# Mutating a nanobody against an Ohtaekwangia DinB superfamily protein

The target is a DinB superfamily protein from Ohtaekwangia.

Target sequence: MKRFLDTWDINNRINLLLLDSFTEEQFRKLLSGHRKADLTKHFVHIYNTRLLWLEQNDPTLANGLEKLNDHGLEKETLKEGLGKTGDAITQLIQKTMREGKVKSFSTPYEFLVFMISHEAQCRNKIVMTSISIMN

Starting nanobody, numbered sequentially along the chain: DVQLQESGGGLVQAGGSLRLSCAASGSIDSFNLVGWWRQAPGKEREFVARILNKTTKALADSVKGRFTISIDSAENTLALQMNRLKPEDTAVYYCFALSFGIYWGQGTQVTVSS

Here is the predicted structure of the unmutated complex.
């Protein structure tokens, strides 16, 4: 249990560090450019995907959390959302492993691996997009 | 953005069969997860079947043995074969895809009469 929660916590901390690595100016430039949604939309996708699985498996863990879009989104709102959904997914992981089941996935381990690997793919998109925009 | 278009819904008598199809504007093989959810009147949208990373299938207990999910790479479609249909299978069926975005189709009505 503890090692799986640590692995998830590390994954979420990497997302937060990546977000913090962009200045407010860089974040605003992405919102206003031809590809204004590309970088922010990948962070928004991470958040909305977490919300999807929370709502399917335990809607009470999603209380007070709403879908985000990338129009007019401030960096601090996104950071707060990633923190809150990160904590909510921690609680969902604990619940699903105690119960031995999770909807749409064969096991809680399949769910955890999917979440981590999918968010890693999203991070790669963010990094590659940021290189393109900053040059 | 990816667009998903369902087809194959309709009215069928209990015990009958239907085949749903979902066409995607992008390559269906590129999604991390593709599947079908359904929503009956007055109920929440519920999981029916999905394929994880092209290969790993799961179905809801209520449809195991009756429904089959598959990808047709040549046609670039996701299919749901529904056999031995029951009135409780009546719902709007939604195609779902997930990769770097969350995509839902508009839904297709399946109505199973007794």
């Amino acid at each position: 249990m503890k090692r799986f929660l640590d692995t998830w916590d590390i994954n979420n901390r990497i997302n937060l560090l990546l977000l913090d690595s962009f200045t407010e100016e860089q974040f605003r430039k992405l919102l206003s450019g031809h590809r204004k949604a590309d970088l922010t939309k990948h962070f928004v996708h991470i958040y909305n995907t977490r919300l999807l699985w929370l709502e399917q498996n335990d809607p009470t863990l999603a209380n007070g959390l709403e879908k985000l879009n990338d129009h007019g989104l401030e960096k601090e709102t996104l950071k707060e959302g990633l923190g809150k959904t990160g904590d909510a997914i921690t609680q969902l992981i604990q619940k699903t492993m105690r119960e031995g089941k999770v909807k749409s996935f064969s096991t809680p381990y399949e769910f955890l691996v999917f979440m981590i690997s999918h968010e890693a793919q999203c991070r790669n998109k963010i990094v590659m997009t940021s290189i393109s925009i900053m040059n | 953005d990816v667009q998903l278009q369902e087809s194959g819904g309709g009215l069928v008598q209990a015990g009958g069969s239907l085949r749903l199809s979902c066409a995607a504007s992008g390559s269906i093989d590129s999604f991390n997860l593709v599947g079908w959810w359904r929503q009956a009147p007055g109920k929440e949208r519920e999981f029916v079947a999905r394929i994880l990373n092209k290969t790993t299938k799961a179905l809801a207990d209520s449809v195991k043995g009756r429904f089959t999910i598959s990808i047709d790479s040549a046609e670039n479609t996701l299919a749901l074969q529904m056999n031995r249909l029951k009135p409780e299978d009546t719902a709007v069926y939604y195609c779902f895809a997930l990769s770097f975005g969350i995509y839902w189709g508009q839904g297709t009505q399946v109505t199973v009469s007794s």

All structures and effects on binding described here are computed predictions, not laboratory measurements.

## CDR3 and the target's helices

Q: Round 1 makes L98P/S99H in the starting nanobody, which is the current lead. In its CDR3 loop, L98 rests against target F114 and H118, while the S99 backbone hydrogen-bonds to target H45 and H118. Which way does predicted affinity move?

A: Sharply downward, so the lead is unchanged. The variant has no reliable position on the target. Proline restricts the backbone and histidine adds bulk, so either could disturb the hydrogen bonds at position 99.

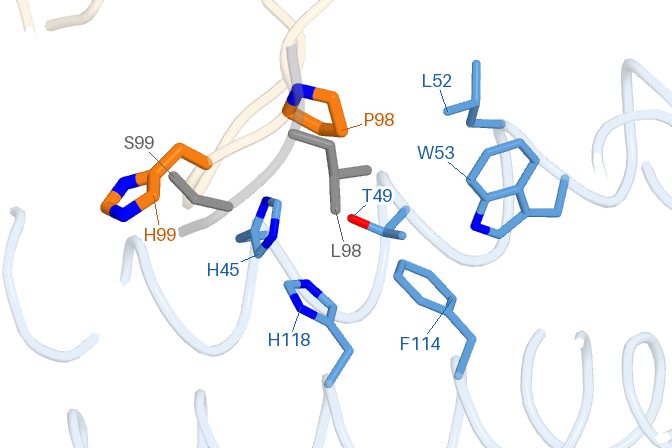
L98P/S99H is laid onto the lead's pose near target H45, F114 and H118, with old side chains gray, new ones orange and target residues blue. Only one of the repeated predictions is pictured each time, with dashes for its possible hydrogen bonds; the text counts only contacts that most of the models share.

Q: Round 2 tries S99K/G101Y. Nanobody S99 bonds through its backbone to target H45 and H118, and G101 only grazes that same H45. Is the change predicted to favour binding?

A: No, it is unfavourable, and the pair is dropped. The modelled complex is too uncertain to show new contacts. Two small residues become large ones, which may crowd the loop, though their effects cannot be separated.

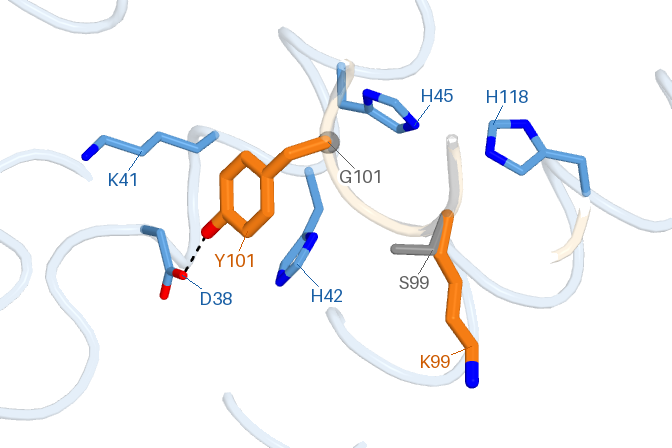
S99K/G101Y is shown with target D38, K41, H42, H45 and H118.

Q: Round 3 makes I102T in CDR3, where isoleucine lies against target N48. Does it improve predicted recognition of the target?

A: No, recognition is about the same, and the lead keeps I102. Threonine makes only glancing contact with target H45 and T49. This suggests that a fully hydrophobic side chain is dispensable beside these polar residues.

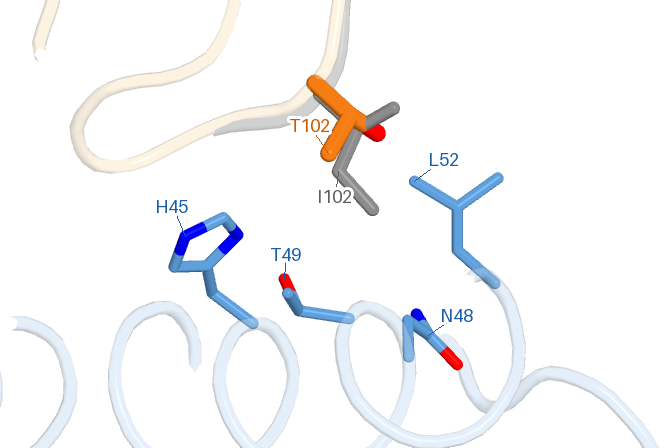
I102T is shown with target H45, N48, T49 and L52.

Q: Round 4 tests L98I, changing the leucine that meets target F114 and H118. True or false: the variant is predicted to bind less tightly than the current lead.

A: True, it is expected to bind less tightly, and L98 stays. No dependable pose emerges. Isoleucine matches leucine in size and hydrophobicity but branches closer to the backbone, so shape probably matters here.

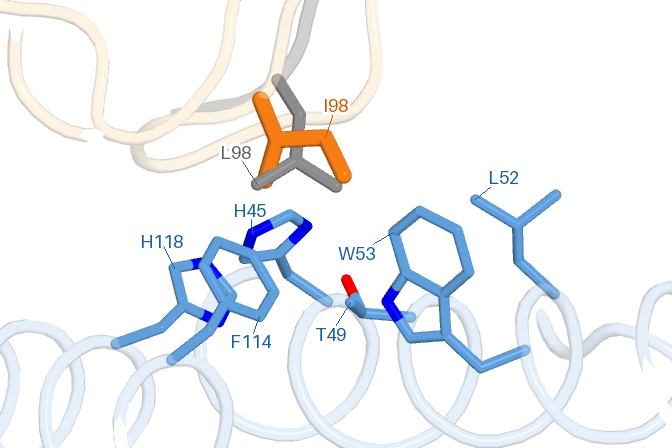
L98I appears among target residues including W53, F114 and H118.

Q: Round 5 introduces F96Y at the base of CDR3, where phenylalanine leans on target L52. In which direction does computed affinity move?

A: Far downward, so F96 is retained. The variant cannot be placed with confidence. Tyrosine adds only a hydroxyl, which may lack room or a hydrogen-bond partner beside the target's nonpolar leucine.

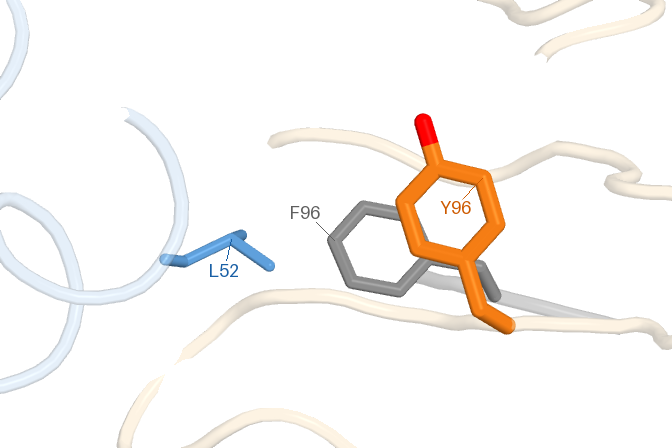
F96Y is shown beside target L52.

Q: Round 6 combines S99T/F100W. The nanobody's S99 backbone bonds to target H45 and H118, and its F100 ring lies across target Q121, C122 and K125. Is this favourable for modelled binding?

A: No, it is unfavourable, and neither mutation is kept. The new contacts are uncertain. Threonine's branch could strain the loop, or tryptophan could be too large for the surface that phenylalanine covers.

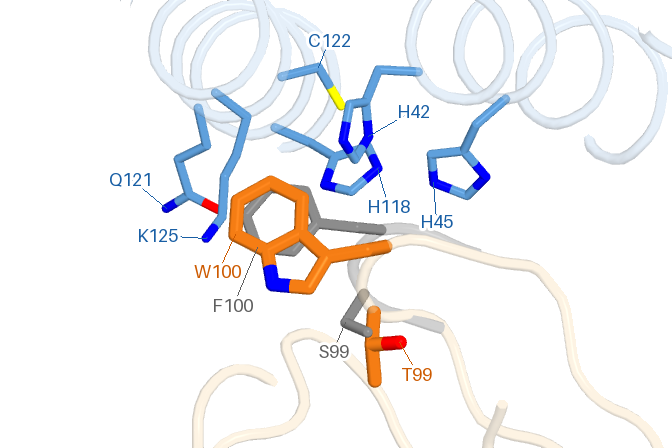
S99T/F100W is shown with target H45, H118, Q121, C122 and K125.

## CDR2's charged contact and the CDR3 side chains

Q: Round 7 makes R50V/I102T. In CDR2, R50 forms a salt bridge with target E110 and a hydrogen bond to the backbone of target S104. Nanobody I102 touches target N48. Does the pair improve predicted recognition?

A: No, recognition worsens greatly, and the lead stands. No convincing complex is found. Since I102T alone is roughly neutral, R50V is the likely cause: a short, uncharged valine can make neither of arginine's polar interactions.

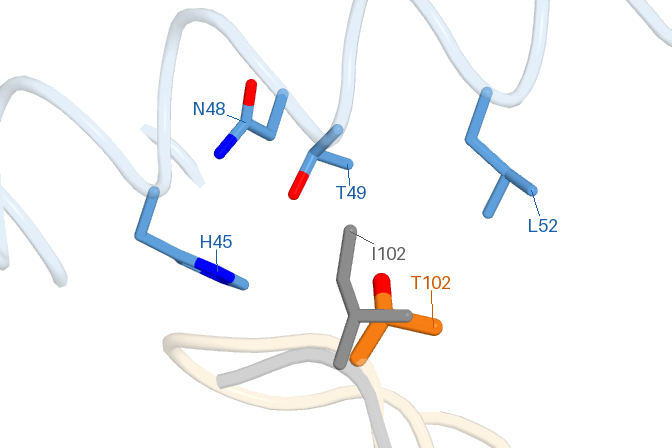
I102T, from R50V/I102T, is laid onto the lead's pose near target H45, N48, T49 and L52.

Q: Round 8 tries L98T at the leucine contacting target F114 and H118. True or false: the variant is modelled to bind less tightly than the current lead.

A: True, and by a wide margin, so it is set aside. Its pose is unresolved. Threonine branches near the backbone like isoleucine and is also smaller and more polar, probably a poor match for the target's rings.

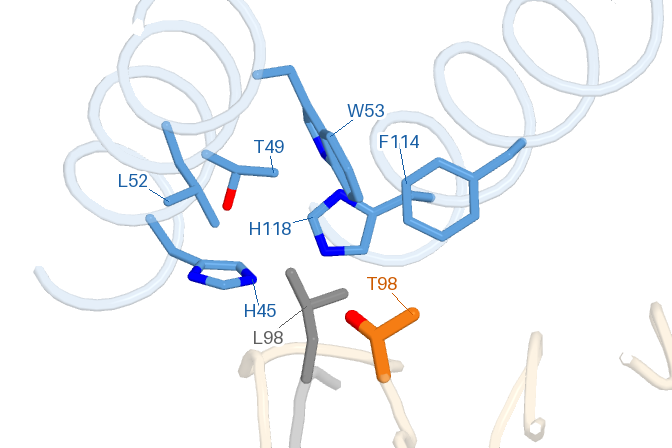
L98T is shown with target residues including T49, W53, F114 and H118.

Q: Round 9 makes L98R, again replacing the leucine against target F114 and H118. Where does predicted affinity go?

A: Steeply downward, and leucine remains. There is no trustworthy pose to inspect, but arginine would plausibly push a long, charged side chain into an aromatic patch with no acidic partner.

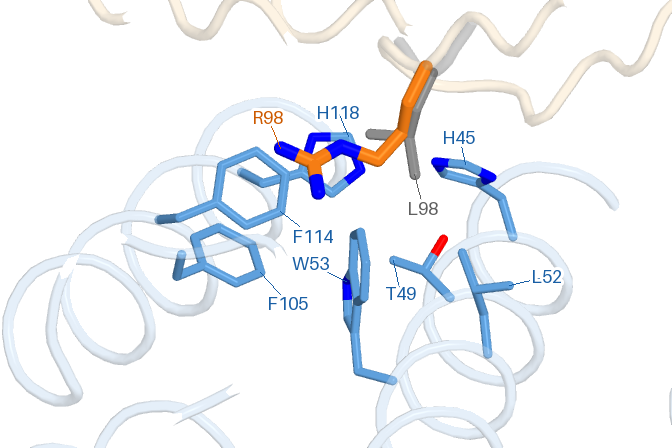
L98R is overlaid on the lead's pose near target W53, F105, F114 and H118.

Q: Round 10 tests I102L, changing the isoleucine that rests on target N48. Is it a favourable change for predicted binding?

A: No, it is strongly unfavourable and is discarded. The variant has no clear placement, so contacts do not explain why this modest swap costs so much when threonine is tolerated. Leucine's bulk farther from the backbone may fit poorly among the polar residues here.

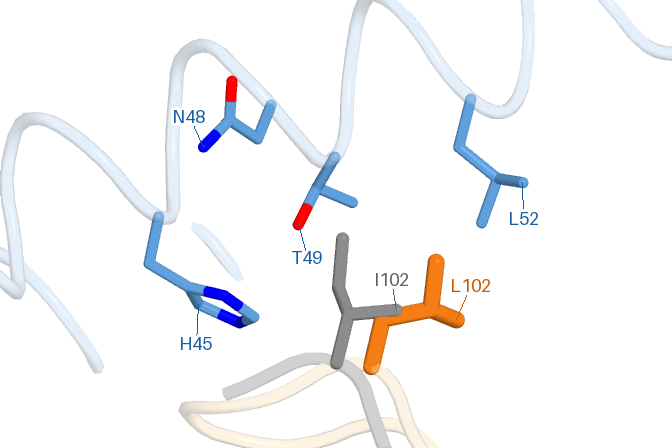
I102L appears beside target H45, N48, T49 and L52.

Q: Round 11 introduces L98Y where leucine meets target F114 and H118. Does it confer better recognition in the prediction?

A: No, recognition worsens, and the lead is unchanged. The binding geometry is uncertain. Aromatic neighbours can suit tyrosine, but its long, rigid side chain may not fit the space that leucine occupies.

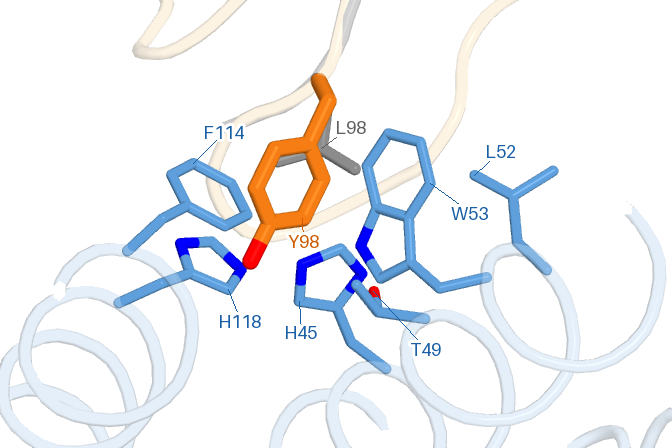
L98Y is laid onto the lead's pose among target L52, W53, F114 and H118.

Q: Round 12 pairs L98D/I102Y. Nanobody L98 contacts target F114 and H118, and nanobody I102 contacts target N48. True or false: predicted binding is weaker than the current lead's.

A: True, it is predicted to be much weaker, and both mutations are dropped. No new contacts can be assigned. Burying aspartate's charge is probably costly, although the bulky tyrosine could also contribute.

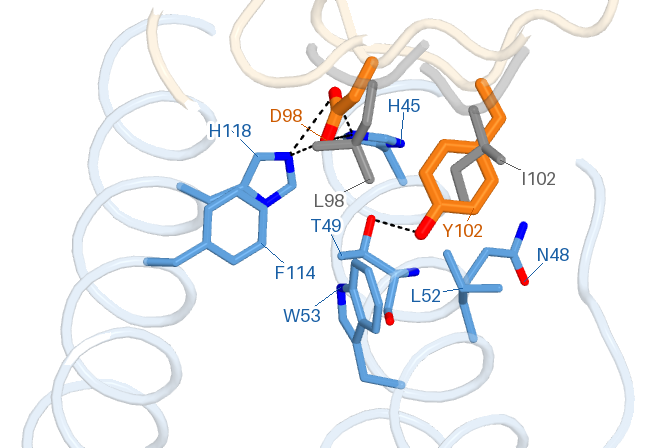
L98D/I102Y is shown with target residues including N48, W53, F114 and H118.

## CDR1 and the edge of CDR2

Q: Round 13 makes N32L/A58S. In CDR1, N32 hydrogen-bonds to target Q121, while A58 in CDR2 just brushes target S106. Which way does computed affinity move?

A: Downward, so the starting nanobody remains the lead. The variant's pose is unreliable. A leucine side chain cannot hydrogen-bond, which may cost the link to target Q121, but an effect of A58S cannot be excluded.

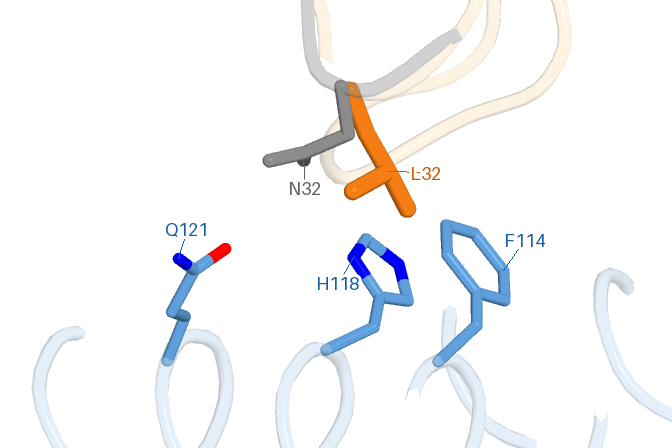
N32L, from N32L/A58S, is overlaid on the lead's pose near target F114, H118 and Q121.

## CDR3 around target H45, T49 and H118

Q: Round 14 tries S99G, removing the side chain of the serine whose backbone bonds to target H45 and H118. Is this predicted to be favourable for binding?

A: Yes, it is favourable, and the S99G variant becomes the current lead. Glycine keeps the backbone bonds to both histidines, and neighbouring L98 gains contact with target W53. Glycine's small size and flexibility may let the loop settle more closely against the helices.

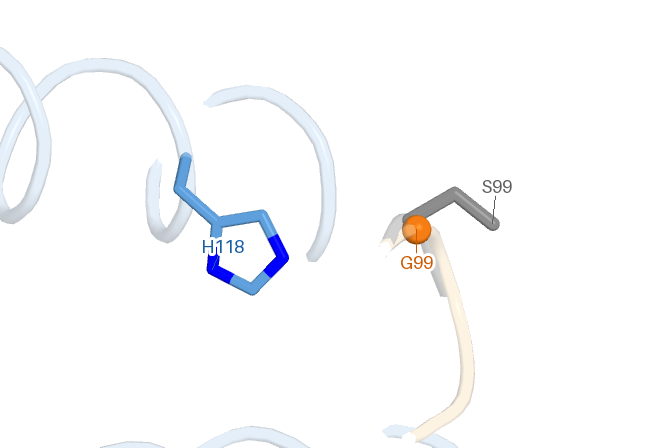
S99G is shown beside target H118.

Q: Round 15 makes L98I in the lead carrying G99, where L98 lies against target T49, W53 and F114. Does it improve modelled recognition?

A: No, recognition worsens greatly, and L98 is kept. As in round 4, the variant finds no dependable pose. Any freedom that the adjacent glycine provides seems insufficient to accommodate isoleucine's branching.

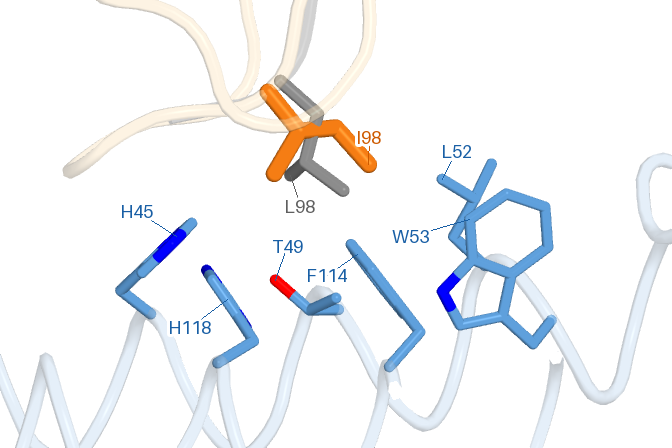
L98I is shown with target residues including T49, W53 and F114.

Q: Round 16 introduces I102N. In the current lead, I102 rests against target N48 and T49. True or false: the variant is predicted to bind less tightly.

A: False, it is predicted to bind more tightly, and I102N joins S99G in the lead. Asparagine hydrogen-bonds to target T49, while nanobody L98 loses its contact with that residue. Asparagine resembles leucine in outline, so the contrast with I102L suggests that its polar amide makes the difference, though that earlier variant lacks G99.

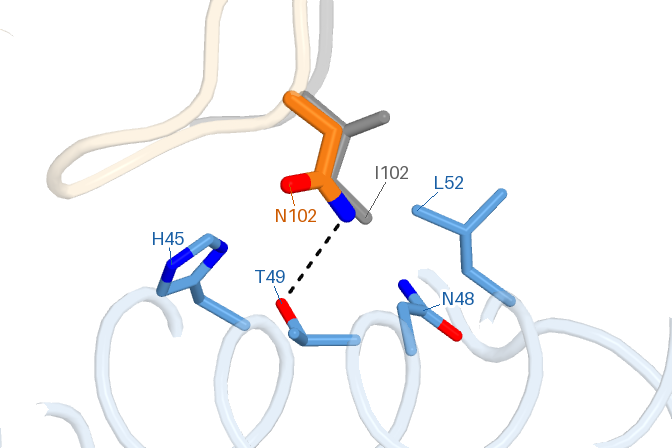
I102N is shown with target H45, N48, T49 and L52.

Q: Round 17 tests L98F, with the lead's leucine now nestled against target W53, F114 and H118. In which direction does predicted affinity move?

A: Far downward, so the lead keeps L98. Phenylalanine touches the same residues and also target T49. Elsewhere, nanobody W37 gains contact with target S104, and nanobody L33 loses contact with target W53. The added contacts do not explain the decline, but the larger ring may wedge the surfaces into a poorer overall fit.

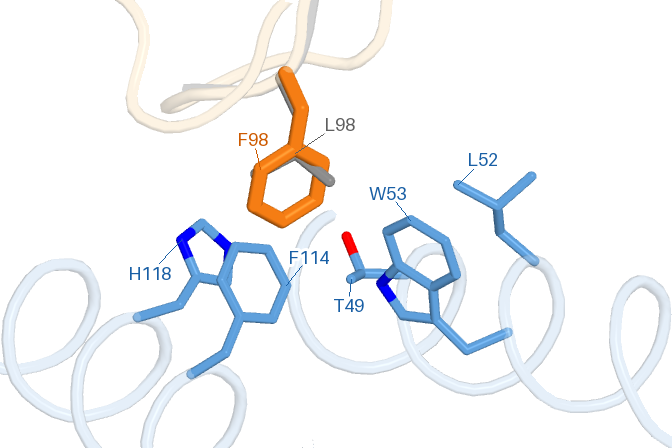
L98F appears among target T49, L52, W53, F114 and H118.

## CDR2 and the target loop at S104 to S106

Q: Round 18 combines N53Y/A58F in CDR2. Nanobody N53 has no consistent contact with the target, and A58 only skims target S106. Is the pair favourable for predicted binding?

A: Yes, it is favourable, and both mutations enter the lead. Y53 lies against target F114 and hydrogen-bonds to target S117, while F58 covers target S104, F105 and S106. Nanobody N32 also gains contact with target F114. The rings probably help by reaching surface that the smaller residues leave unused, but neither mutation can be credited alone.

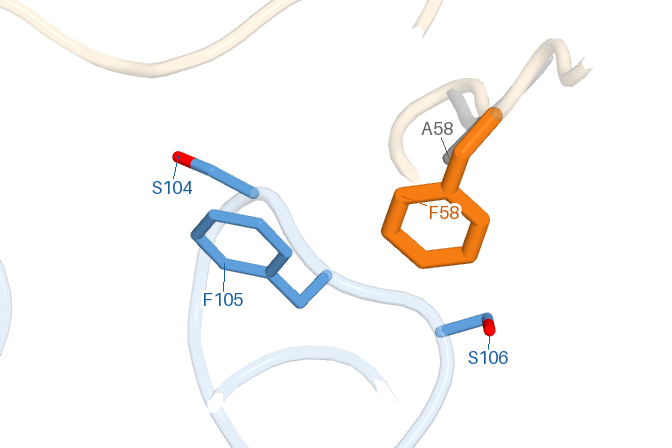
A58F, from N53Y/A58F, is shown with target S104, F105 and S106.

## The whole interface

The best design overall carries N53Y/A58F/S99G/I102N. It is predicted to bind far better than the starting nanobody, and its interface is modelled with confidence.

Final sequence: DVQLQESGGGLVQAGGSLRLSCAASGSIDSFNLVGWWRQAPGKEREFVARILYKTTKFLADSVKGRFTISIDSAENTLALQMNRLKPEDTAVYYCFALGFGNYWGQGTQVTVSS

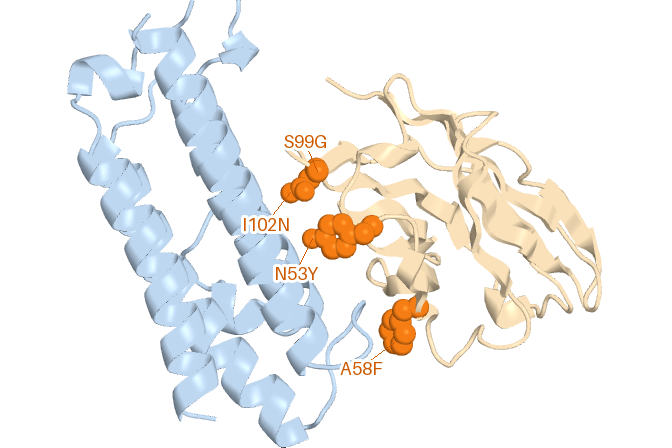
The final complex shows the target in pale blue and the nanobody in pale orange, with side chains that differ from the start as orange spheres.

The predictions favour a CDR3 that fits closely against the target's helices. Position 98 wants leucine against target W53, F114 and H118, and position 96 prefers phenylalanine to tyrosine beside target L52. Glycine suits position 99, where the backbone does the bonding to target H45 and H118. Asparagine at 102 supplies a polar partner for target T49. Nanobody F100 covers target Q121, C122 and K125, although it is never varied alone.

Outside CDR3, the predictions favour keeping arginine at 50 for target E110 and the S104 backbone, and probably asparagine at 32 for target Q121. They also favour tyrosine at 53 together with phenylalanine at 58, extending the interface toward target S117 and over the S104 to S106 loop. Nanobody L33, W37, F47 and L52 add packing, but their alternatives are untested.

The changes to avoid, by these predictions, are isoleucine, threonine, arginine or an aromatic ring at 98, tyrosine at 96, leucine at 102 and loss of the arginine at 50. Residues larger than serine at 99 also fare poorly, though they appear only alongside other mutations. Against this target, even a chemically conservative swap can carry a large predicted cost.